Nanobody designs against a Chloroflexota SCP2 domain-containing protein

The target is an SCP2 domain-containing protein from Chloroflexota, with this sequence: MSFFSSSQQFYATARALFDQVQAEYPQAAEDVRKAKLLIRFNCTDPDAIIMINGRKKPASVTYGENRIRPEVDVDLTTDTLHYILLGELRLAKALKTKELKVHGPMRKVLAVTELFHQCQAIYPRILREQGLIL

The starting nanobody, numbered sequentially rather than by an antibody scheme, is: QVQLVETGGGLVQAGGSLRLSCAASGNIDDDYLMGWYRQAPGKQRELVAAIFLPDYIDYADSVQGRFTISRDNAKNAVYLQMNSLTPEDTAVYFCNAKLLGRSRGDGEYDYWGQGTQVTVSS

A model of the two together, with the target as the first chain:
């Protein structure tokens, strides 16, 4: 059984997370914008697509299908993302086991390092606020 | 906490080679994205090469095929082999470690060395 029961629940959680990170740590989105990074997360179980678009000012996040071709394309389950954001699954392990697949230039991935850490810092609070954990 | 010290810079003739070394202290492991950056006078610092895992290595277009990044876990070190050097490679080269593979908590995640000068004469 996946942690998220529906795509709608996952999207609501992801939107709350990214909105809060932008509010508390706007430098994270600015790094993505300065790099002009287009990164897509293709999630399954449940199905979901998140696109972070650093070619807009401010950088934008879209939820669901879109037609923009990403520079960095990431494949994972929503459970894999969940445990990575909780710090319970290490990125290196997820890559070695193919639970996480990243396609695109590594140099562009560097632009998301601050965003990634701030998401990890805030994510447990978002889960509590959404009533998904105690 | 991580400290990074670069060595191996110097003066070299065009067409020559240099090997830069980055000695790390602290806990550098597979969770760190390691990189070499360079900054020429009057220019912005730019990525030269990055390594996370053996299958996750990238190079700037300008150095592809000439430079090789590698990592030696036993020596806690990262290297940049630079071949076929040209005057356009003249810069201060910096080693960088970014914690990426696990949560940093409240700690630092982004560490830089002091840099080593590479000068390529024509």
């Amino acid at each position: 059984m996946s942690f998220f029961s529906s795509s709608q629940q996952f999207y609501a959680t992801a939107r709350a997370l990214f909105d809060q990170v932008q509010a508390e740590y706007p430098q994270a989105a600015e790094d993505v914008r300065k790099a002009k990074l287009l990164i897509r997360f293709n999630c399954t179980d449940p199905d979901a697509i998140i696109m972070i678009n650093g070619r807009k000012k401010p950088a934008s996040v879209t939820y669901g299908e879109n037609r923009i071709r990403p520079e960095v394309d990431v494949d994972l389950t929503t459970d894999t993302l969940h445990y990575i954001l909780l710090g319970e699954l290490r990125l290196a392990k997820a890559l070695k086991t193919k639970e996480l697949k990243v396609h695109g230039p590594m140099r562009k991935v560097l632009a998301v390092t601050e965003l990634f850490h701030q998401c990890q810092a805030i994510y447990p609070r978002i889960l509590r606020e959404q009533g998904l954990i105690l | 906490q991580v400290q990074l010290v670069e060595t191996g810079g110097g003066l070299v003739q065009a067409g020559g080679s240099l090997r830069l070394s980055c000695a790390a202290s602290g806990n550098i492991d597979d969770d760190y994205l390691m990189g070499w950056y360079r900054q020429a006078p009057g220019k912005q610092r730019e990525l030269v090469a990055a390594i996370f895992l053996p299958d996750y290595i990238d190079y700037a277009d300008s150095v592809q095929g000439r430079f090789t990044i590698s990592r030696d876990n036993a020596k806690n070190a990262v290297y940049l082999q630079m071949n076929s050097l040209t005057p356009e490679d003249t810069a201060v080269y910096f080693c960088n470690a970014k914690l990426l593979g696990r949560s940093r908590g409240d700690g630092e995640y982004d560490y830089w060395g002091q840099g080593t000068q590479v000068t390529v004469s024509s």

Every structure and binding outcome here comes from computation, and none has been measured.

The first design changes the binder with F52Y and L53Y in CDR2 and Y109H in CDR3. F52 lies against target L91, A92 and L95, L53 against A92, L95 and K96, and Y109 against E114 and H117, hydrogen-bonding to E114. The design is predicted to bind much more weakly than the start. Y52 hydrogen-bonds to the target's A92 backbone but leaves L91, Y53 keeps only K96, and H109 only H117. Bulkier, more polar side chains may fit the nonpolar helix face poorly, though the lost E114 bond could also matter.

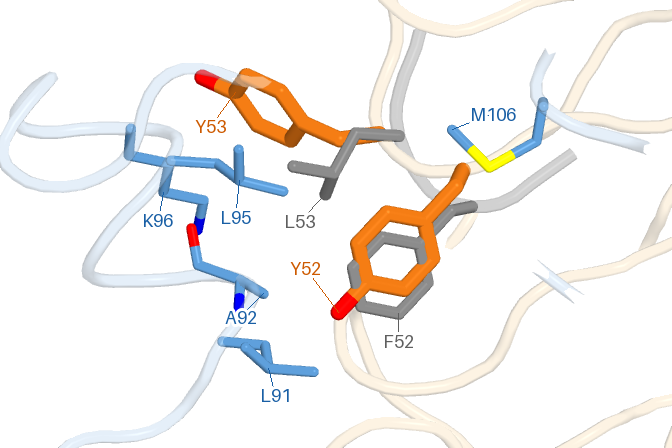
F52Y and L53Y beside target L91, A92, L95 and K96, with old side chains gray, new ones orange and target residues blue. Each close-up shows one of several predicted models, with close polar atoms joined by dashes; the discussion ignores those that don't recur across predictions.

Again from the start, L53F and Y56V alter the CDR2 leucine on target A92, L95 and K96 and the tyrosine on L95 and M106. Predicted binding is much weaker. F53 reaches only target K96 and V56 only M106. Both leave L95, which may cost more than a new salt bridge from binder D61 to target R107 returns.

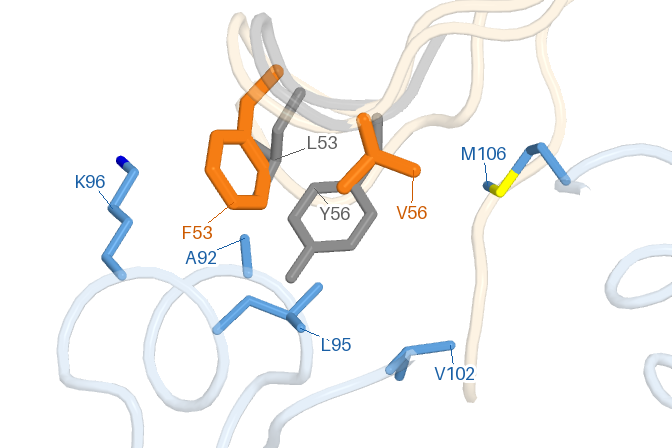
L53F and Y56V with target A92, L95, K96 and M106.

In CDR1, D29A replaces a residue that grazes target R90, and D30F one that forms a salt bridge with target K96. This design is also predicted to bind far more weakly. A29 makes no lasting contact, while F30 rests on target A92 and K96. Removing negative charge beside these basic residues is a plausible cause, although binder Y109 also loses its bond to target E114.

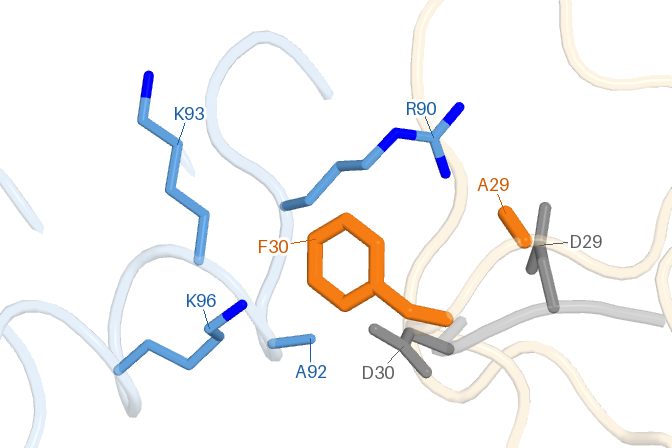
D30F and D29A near target R90, A92 and K96.

D31I and D58N act on opposite sides of the interface. Binder D31 forms a salt bridge with target R90, while D58 forms one with R107 and hydrogen-bonds to the backbone of M106 and R107. The prediction is for much weaker binding. The complex cannot be placed reliably, so the new contacts are unknown. Losing both charge pairs may be responsible, but their effects cannot be separated.

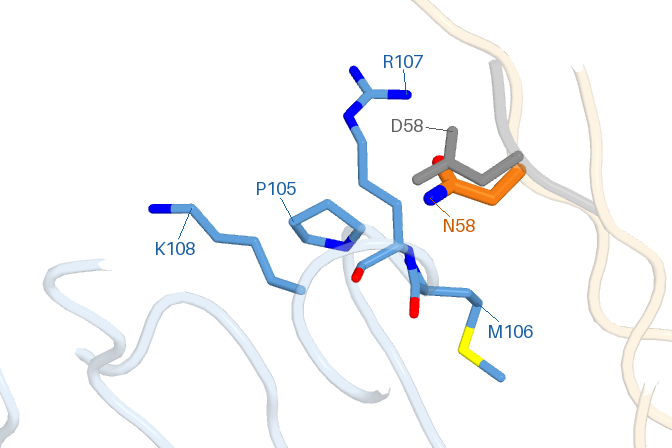
D58N beside target P105, M106 and R107.

The next design makes K98H and G101Q in CDR3. Binder K98 lies against target L110, and G101 shares a backbone hydrogen bond with target L91. This pair is predicted to bind more tightly, and it becomes the best design so far. H98 sits against target T113. Q101 hydrogen-bonds to the backbone of target I84, L89 and L91 and contacts R90, L91 and F116, while binder S103 gains a bond to R90. Glutamine's amide probably satisfies backbone groups that glycine cannot reach, though H98 may share the credit.

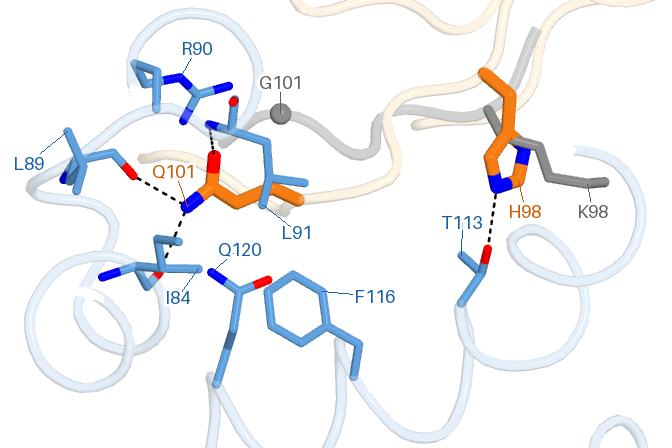
G101Q and K98H among target I84, L89, R90, L91, T113 and F116.

On that background, H98K restores the lysine in place of the histidine on target T113, and Q101Y replaces the glutamine bonded to the target backbone. Binding is predicted to weaken. K98 only brushes target L110. Y101 contacts target R90, L91, F116 and Q120 but makes none of glutamine's hydrogen bonds, suggesting that filling this space is not enough.

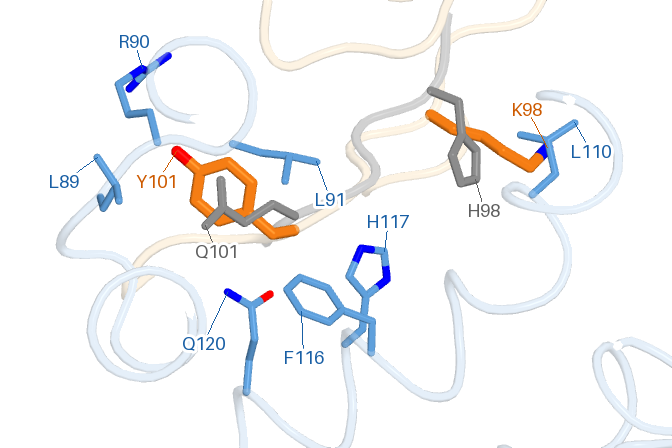
Q101Y and H98K with target R90, L91, L110, F116 and Q120.

F52V and Y56D replace the CDR2 rings, which cover target L91, A92 and L95, and L95, V102 and M106, respectively. The result is predicted to bind more weakly than the best design so far. V52 and D56 each touch only target M106, and binder L53 slips off A92. The likely cost is uncovered nonpolar surface, despite a new salt bridge between binder R102 and target E114.

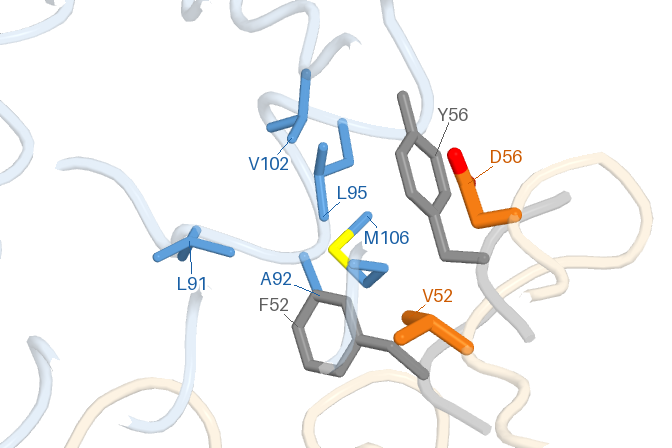
F52V and Y56D facing target L91, A92, L95, V102 and M106.

Y56V comes next with D58L, replacing the tyrosine on target L95, V102 and M106 and the aspartate bonded to M106 and R107. Predicted binding is about the same, and neither change is kept. V56 retains target M106, L58 lies against R107 and L110, and CDR3 gains hydrogen bonds to target H117 and Q120. These new contacts may offset the losses, so neither Y56 nor the D58 salt bridge looks indispensable.

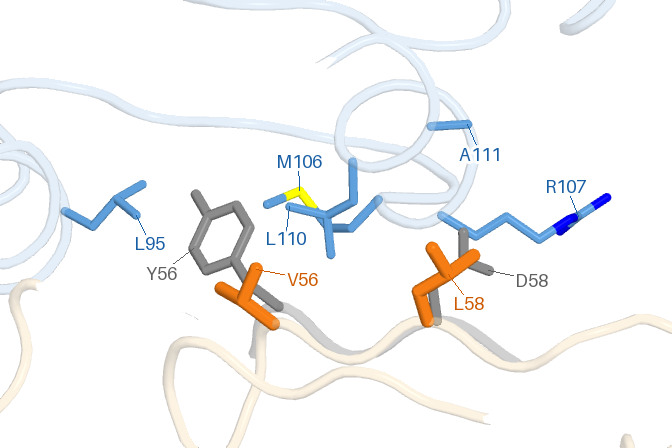
D58L and Y56V near target L95, M106, R107 and L110, with the old binder laid onto the new pose.

Another design combines Y56S, Q101Y and Y109S. Binder Y56 covers target L95, V102 and M106, Q101 bonds to the backbone of I84, L89 and L91, and Y109 leans on H117. It is predicted to bind much more weakly. The serines only skim target M106 and H117, and Y101 again lacks glutamine's hydrogen bonds. Thinning several parts of the interface at once probably explains the drop.

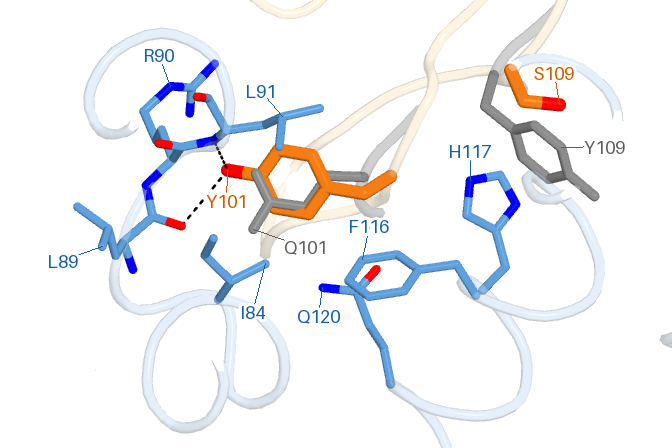
Q101Y and Y109S with target I84, L89, L91, F116 and H117.

L99I and L100E change neighboring CDR3 leucines. L99 lightly touches target R90 and H117, and L100 sits loosely among L91, L110, T113, F116, H117 and Q120. Predicted binding falls sharply. I99 grazes target T113, while E100 lies against L91, L110 and F116, and binder Q101 loses its bond to target L89. Placing a carboxylate among nonpolar side chains is likely to be costly.

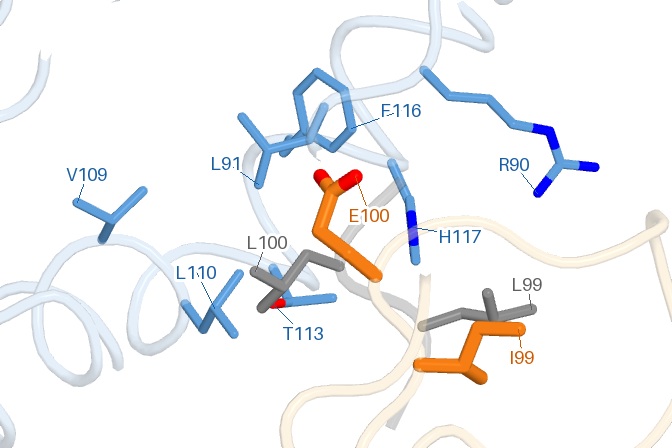
L100E and L99I among target L91, L110, T113, F116 and H117.

Back in CDR2, L53R replaces the leucine on target A92, L95 and K96, and Y56A the tyrosine on L95, V102 and M106. Weaker binding is predicted. R53 keeps only target L95, A56 scarcely reaches M106, and binder D30 loses its salt bridge to K96. Besides the reduced packing, an arginine near that target lysine may upset the local charge pairing.

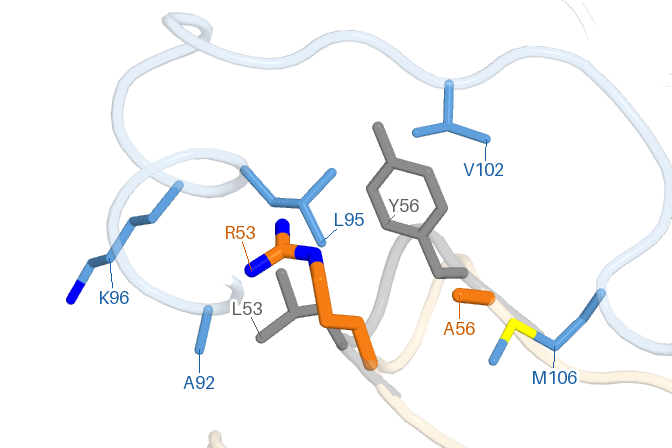
L53R and Y56A beside target A92, L95, K96 and M106.

F52L and L53F exchange the side chains that together cover target L91, A92, L95 and K96, while Y109M replaces the ring on target H117. The design is predicted to bind far more weakly. F53 and M109 keep their predecessors' contacts, but L52 only grazes target L95, and binder S103 loses its bond to R90. Position 52 may need its ring, though the change is not isolated.

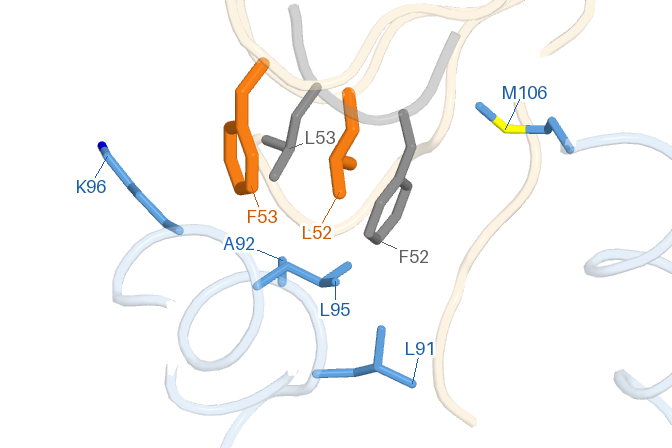
L53F and F52L against target L91, A92, L95 and K96.

L33D changes a CDR1 leucine lying on target M106 and L110, and S103G a CDR3 serine hydrogen-bonded to target R90. Much weaker binding is predicted, with no dependable placement of the binder. Aspartate would be expected to suit that nonpolar patch poorly, and glycine could loosen the loop, but there are no contacts to confirm either idea.

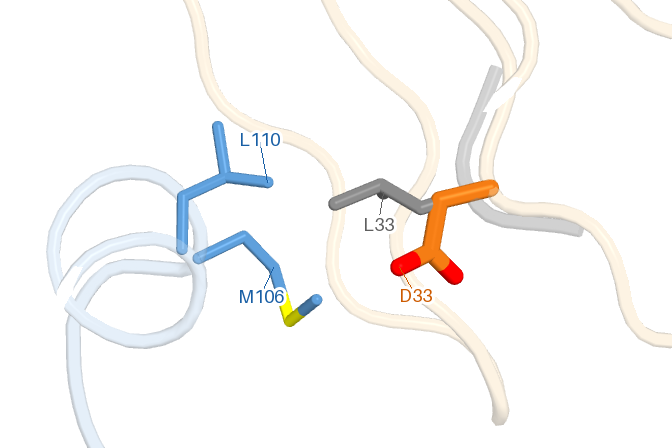
L33D near target M106 and L110, with the variant laid onto the earlier design's pose.

D29S changes a CDR1 residue that now has no lasting target contact, and Y59W a CDR2 residue whose backbone hydrogen-bonds to target R107. The pair is predicted to bind more tightly and is carried forward in the best design so far. S29 remains out of contact and W59 keeps the same bond, so their own contacts do not explain the gain. It may be indirect, since binder F52 now reaches target M106 and Q101 hydrogen-bonds to R90, although other contacts are lost.

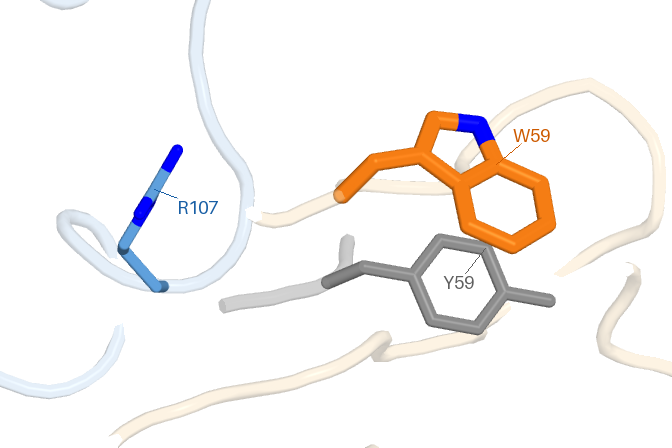
Y59W beside target R107.

From there, L33I, A50L and I51Y are made together. Binder L33 touches target L110, while A50 and I51 in CDR2 have no regular contact with the target. Predicted binding is tighter again, and all three changes join the best design so far. L50 now lies against target M106, R107 and L110, I33 brushes M106 and L110, and Y51 makes no contact. Binder D61 gains a salt bridge with target R107, and D31 a bond to the A92 backbone. Leucine plausibly fills space that alanine left empty, though its share of the gain is unknown.

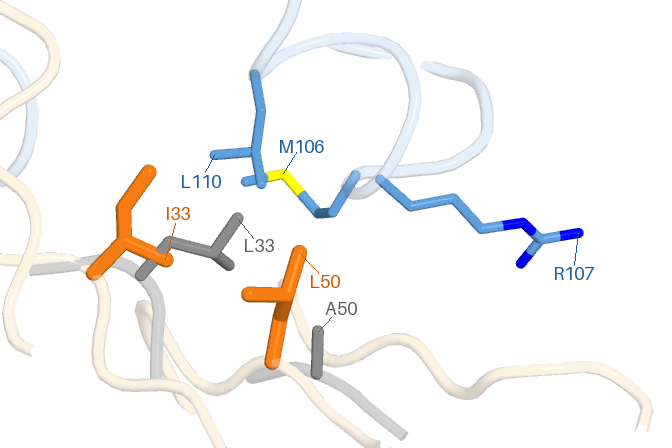
A50L and L33I with target M106, R107 and L110.

In CDR3, Q101P replaces the glutamine bonded to target I84, L89 and L91, and R102V an arginine that lies on target H117 and bonds through its backbone to Q120. This design is predicted to bind more weakly. P101 keeps contact with target L91 and F116, and the V102 backbone bonds to H117. Proline cannot donate hydrogen bonds, so losing glutamine's network is a likely cause.

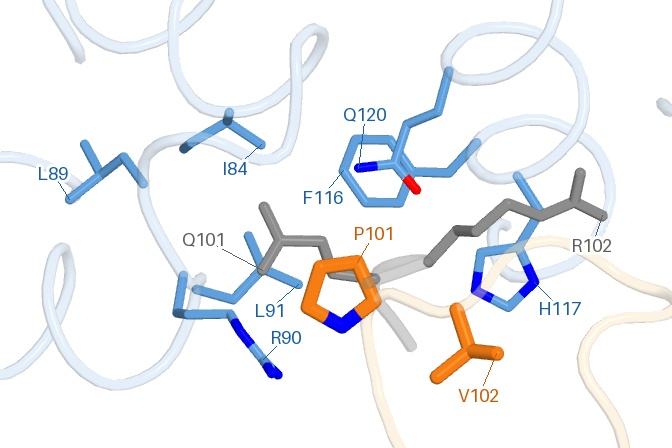
Q101P and R102V among target I84, L89, L91, H117 and Q120.

Y56F, L100D and R102F follow. Binder Y56 covers target L95, V102 and M106, L100 contacts L91, T113 and F116, and R102 rests on H117. Binding is predicted to be much weaker. The binder shifts, with F102 settling against target L91, V112, T113 and F116 and D100 only hydrogen-bonding to H117. F56 keeps the tyrosine's contacts. As with L100E, the result suggests that this nonpolar site disfavors an acid.

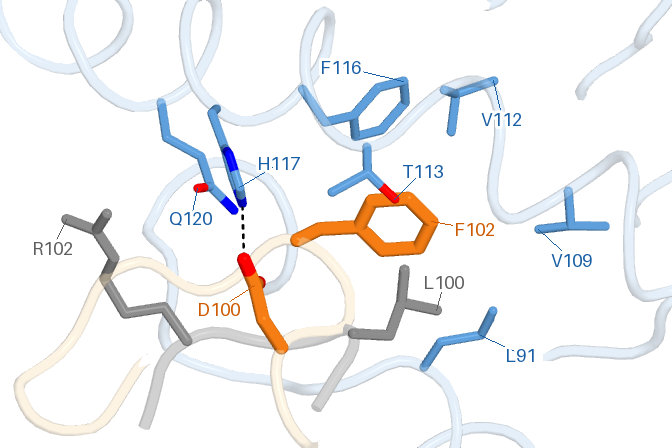
R102F and L100D near target L91, T113, F116 and H117, with the old binder laid onto the new pose.

Y56F is then paired with Q101P, changing the tyrosine on target L95, V102 and M106 and the glutamine bonded to I84, L89 and L91. The prediction is for weaker binding. F56 keeps target L95 and M106, while P101 touches F116 and H117 without hydrogen bonds. Both proline designs lose ground, which points toward position 101, though neither tests it alone.

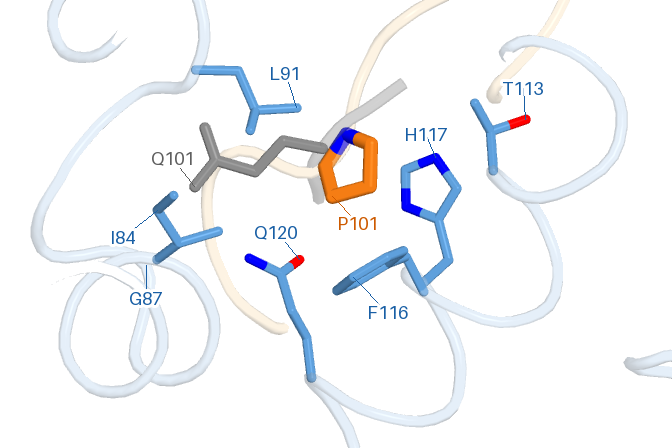
Q101P with target I84, L91, F116 and H117.

The best design overall carries D29S, L33I, A50L, I51Y, Y59W, K98H and G101Q. It is predicted to bind much more tightly than the start, with a confidently modelled interface. Its sequence is: QVQLVETGGGLVQAGGSLRLSCAASGNISDDYIMGWYRQAPGKQRELVALYFLPDYIDWADSVQGRFTISRDNAKNAVYLQMNSLTPEDTAVYFCNAHLLQRSRGDGEYDYWGQGTQVTVSS

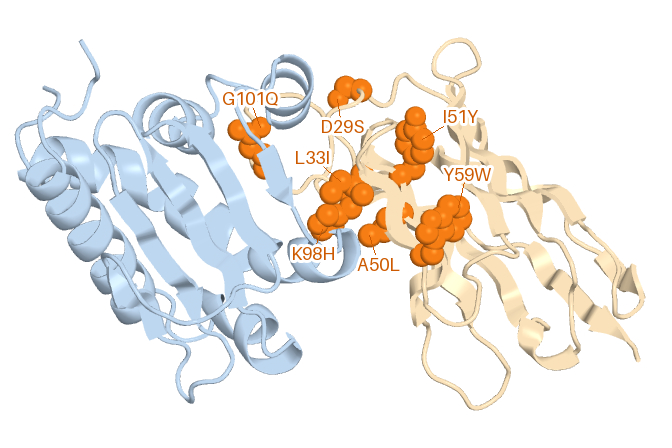
The final complex, with the target pale blue, the binder pale orange and side chains that differ from the start as orange spheres.

The predictions favor nonpolar cover for the target's helical surface. Binder F52 and L53 suit target L91, A92 and L95, L50 suits M106 and L110, and L100 suits L91 and F116. Y56 adds cover over target L95, V102 and M106, though valine is tolerated there alongside D58L. Among the polar contacts, the predictions favor glutamine at binder position 101 for the backbone of target I84, L89 and L91, together with H98 beside target T113. They also favor acids facing the target's basic residues: binder D30 with K96, D31 with R90, D55 with K98, and D58 and D61 with R107.

The predictions disfavor designs with an acid at binder position 33 or 100, tyrosine or proline at 101, replacements for F52 or L53, or loss of D30 or D31. Every change was made alongside others, so these are preferences inferred from combinations.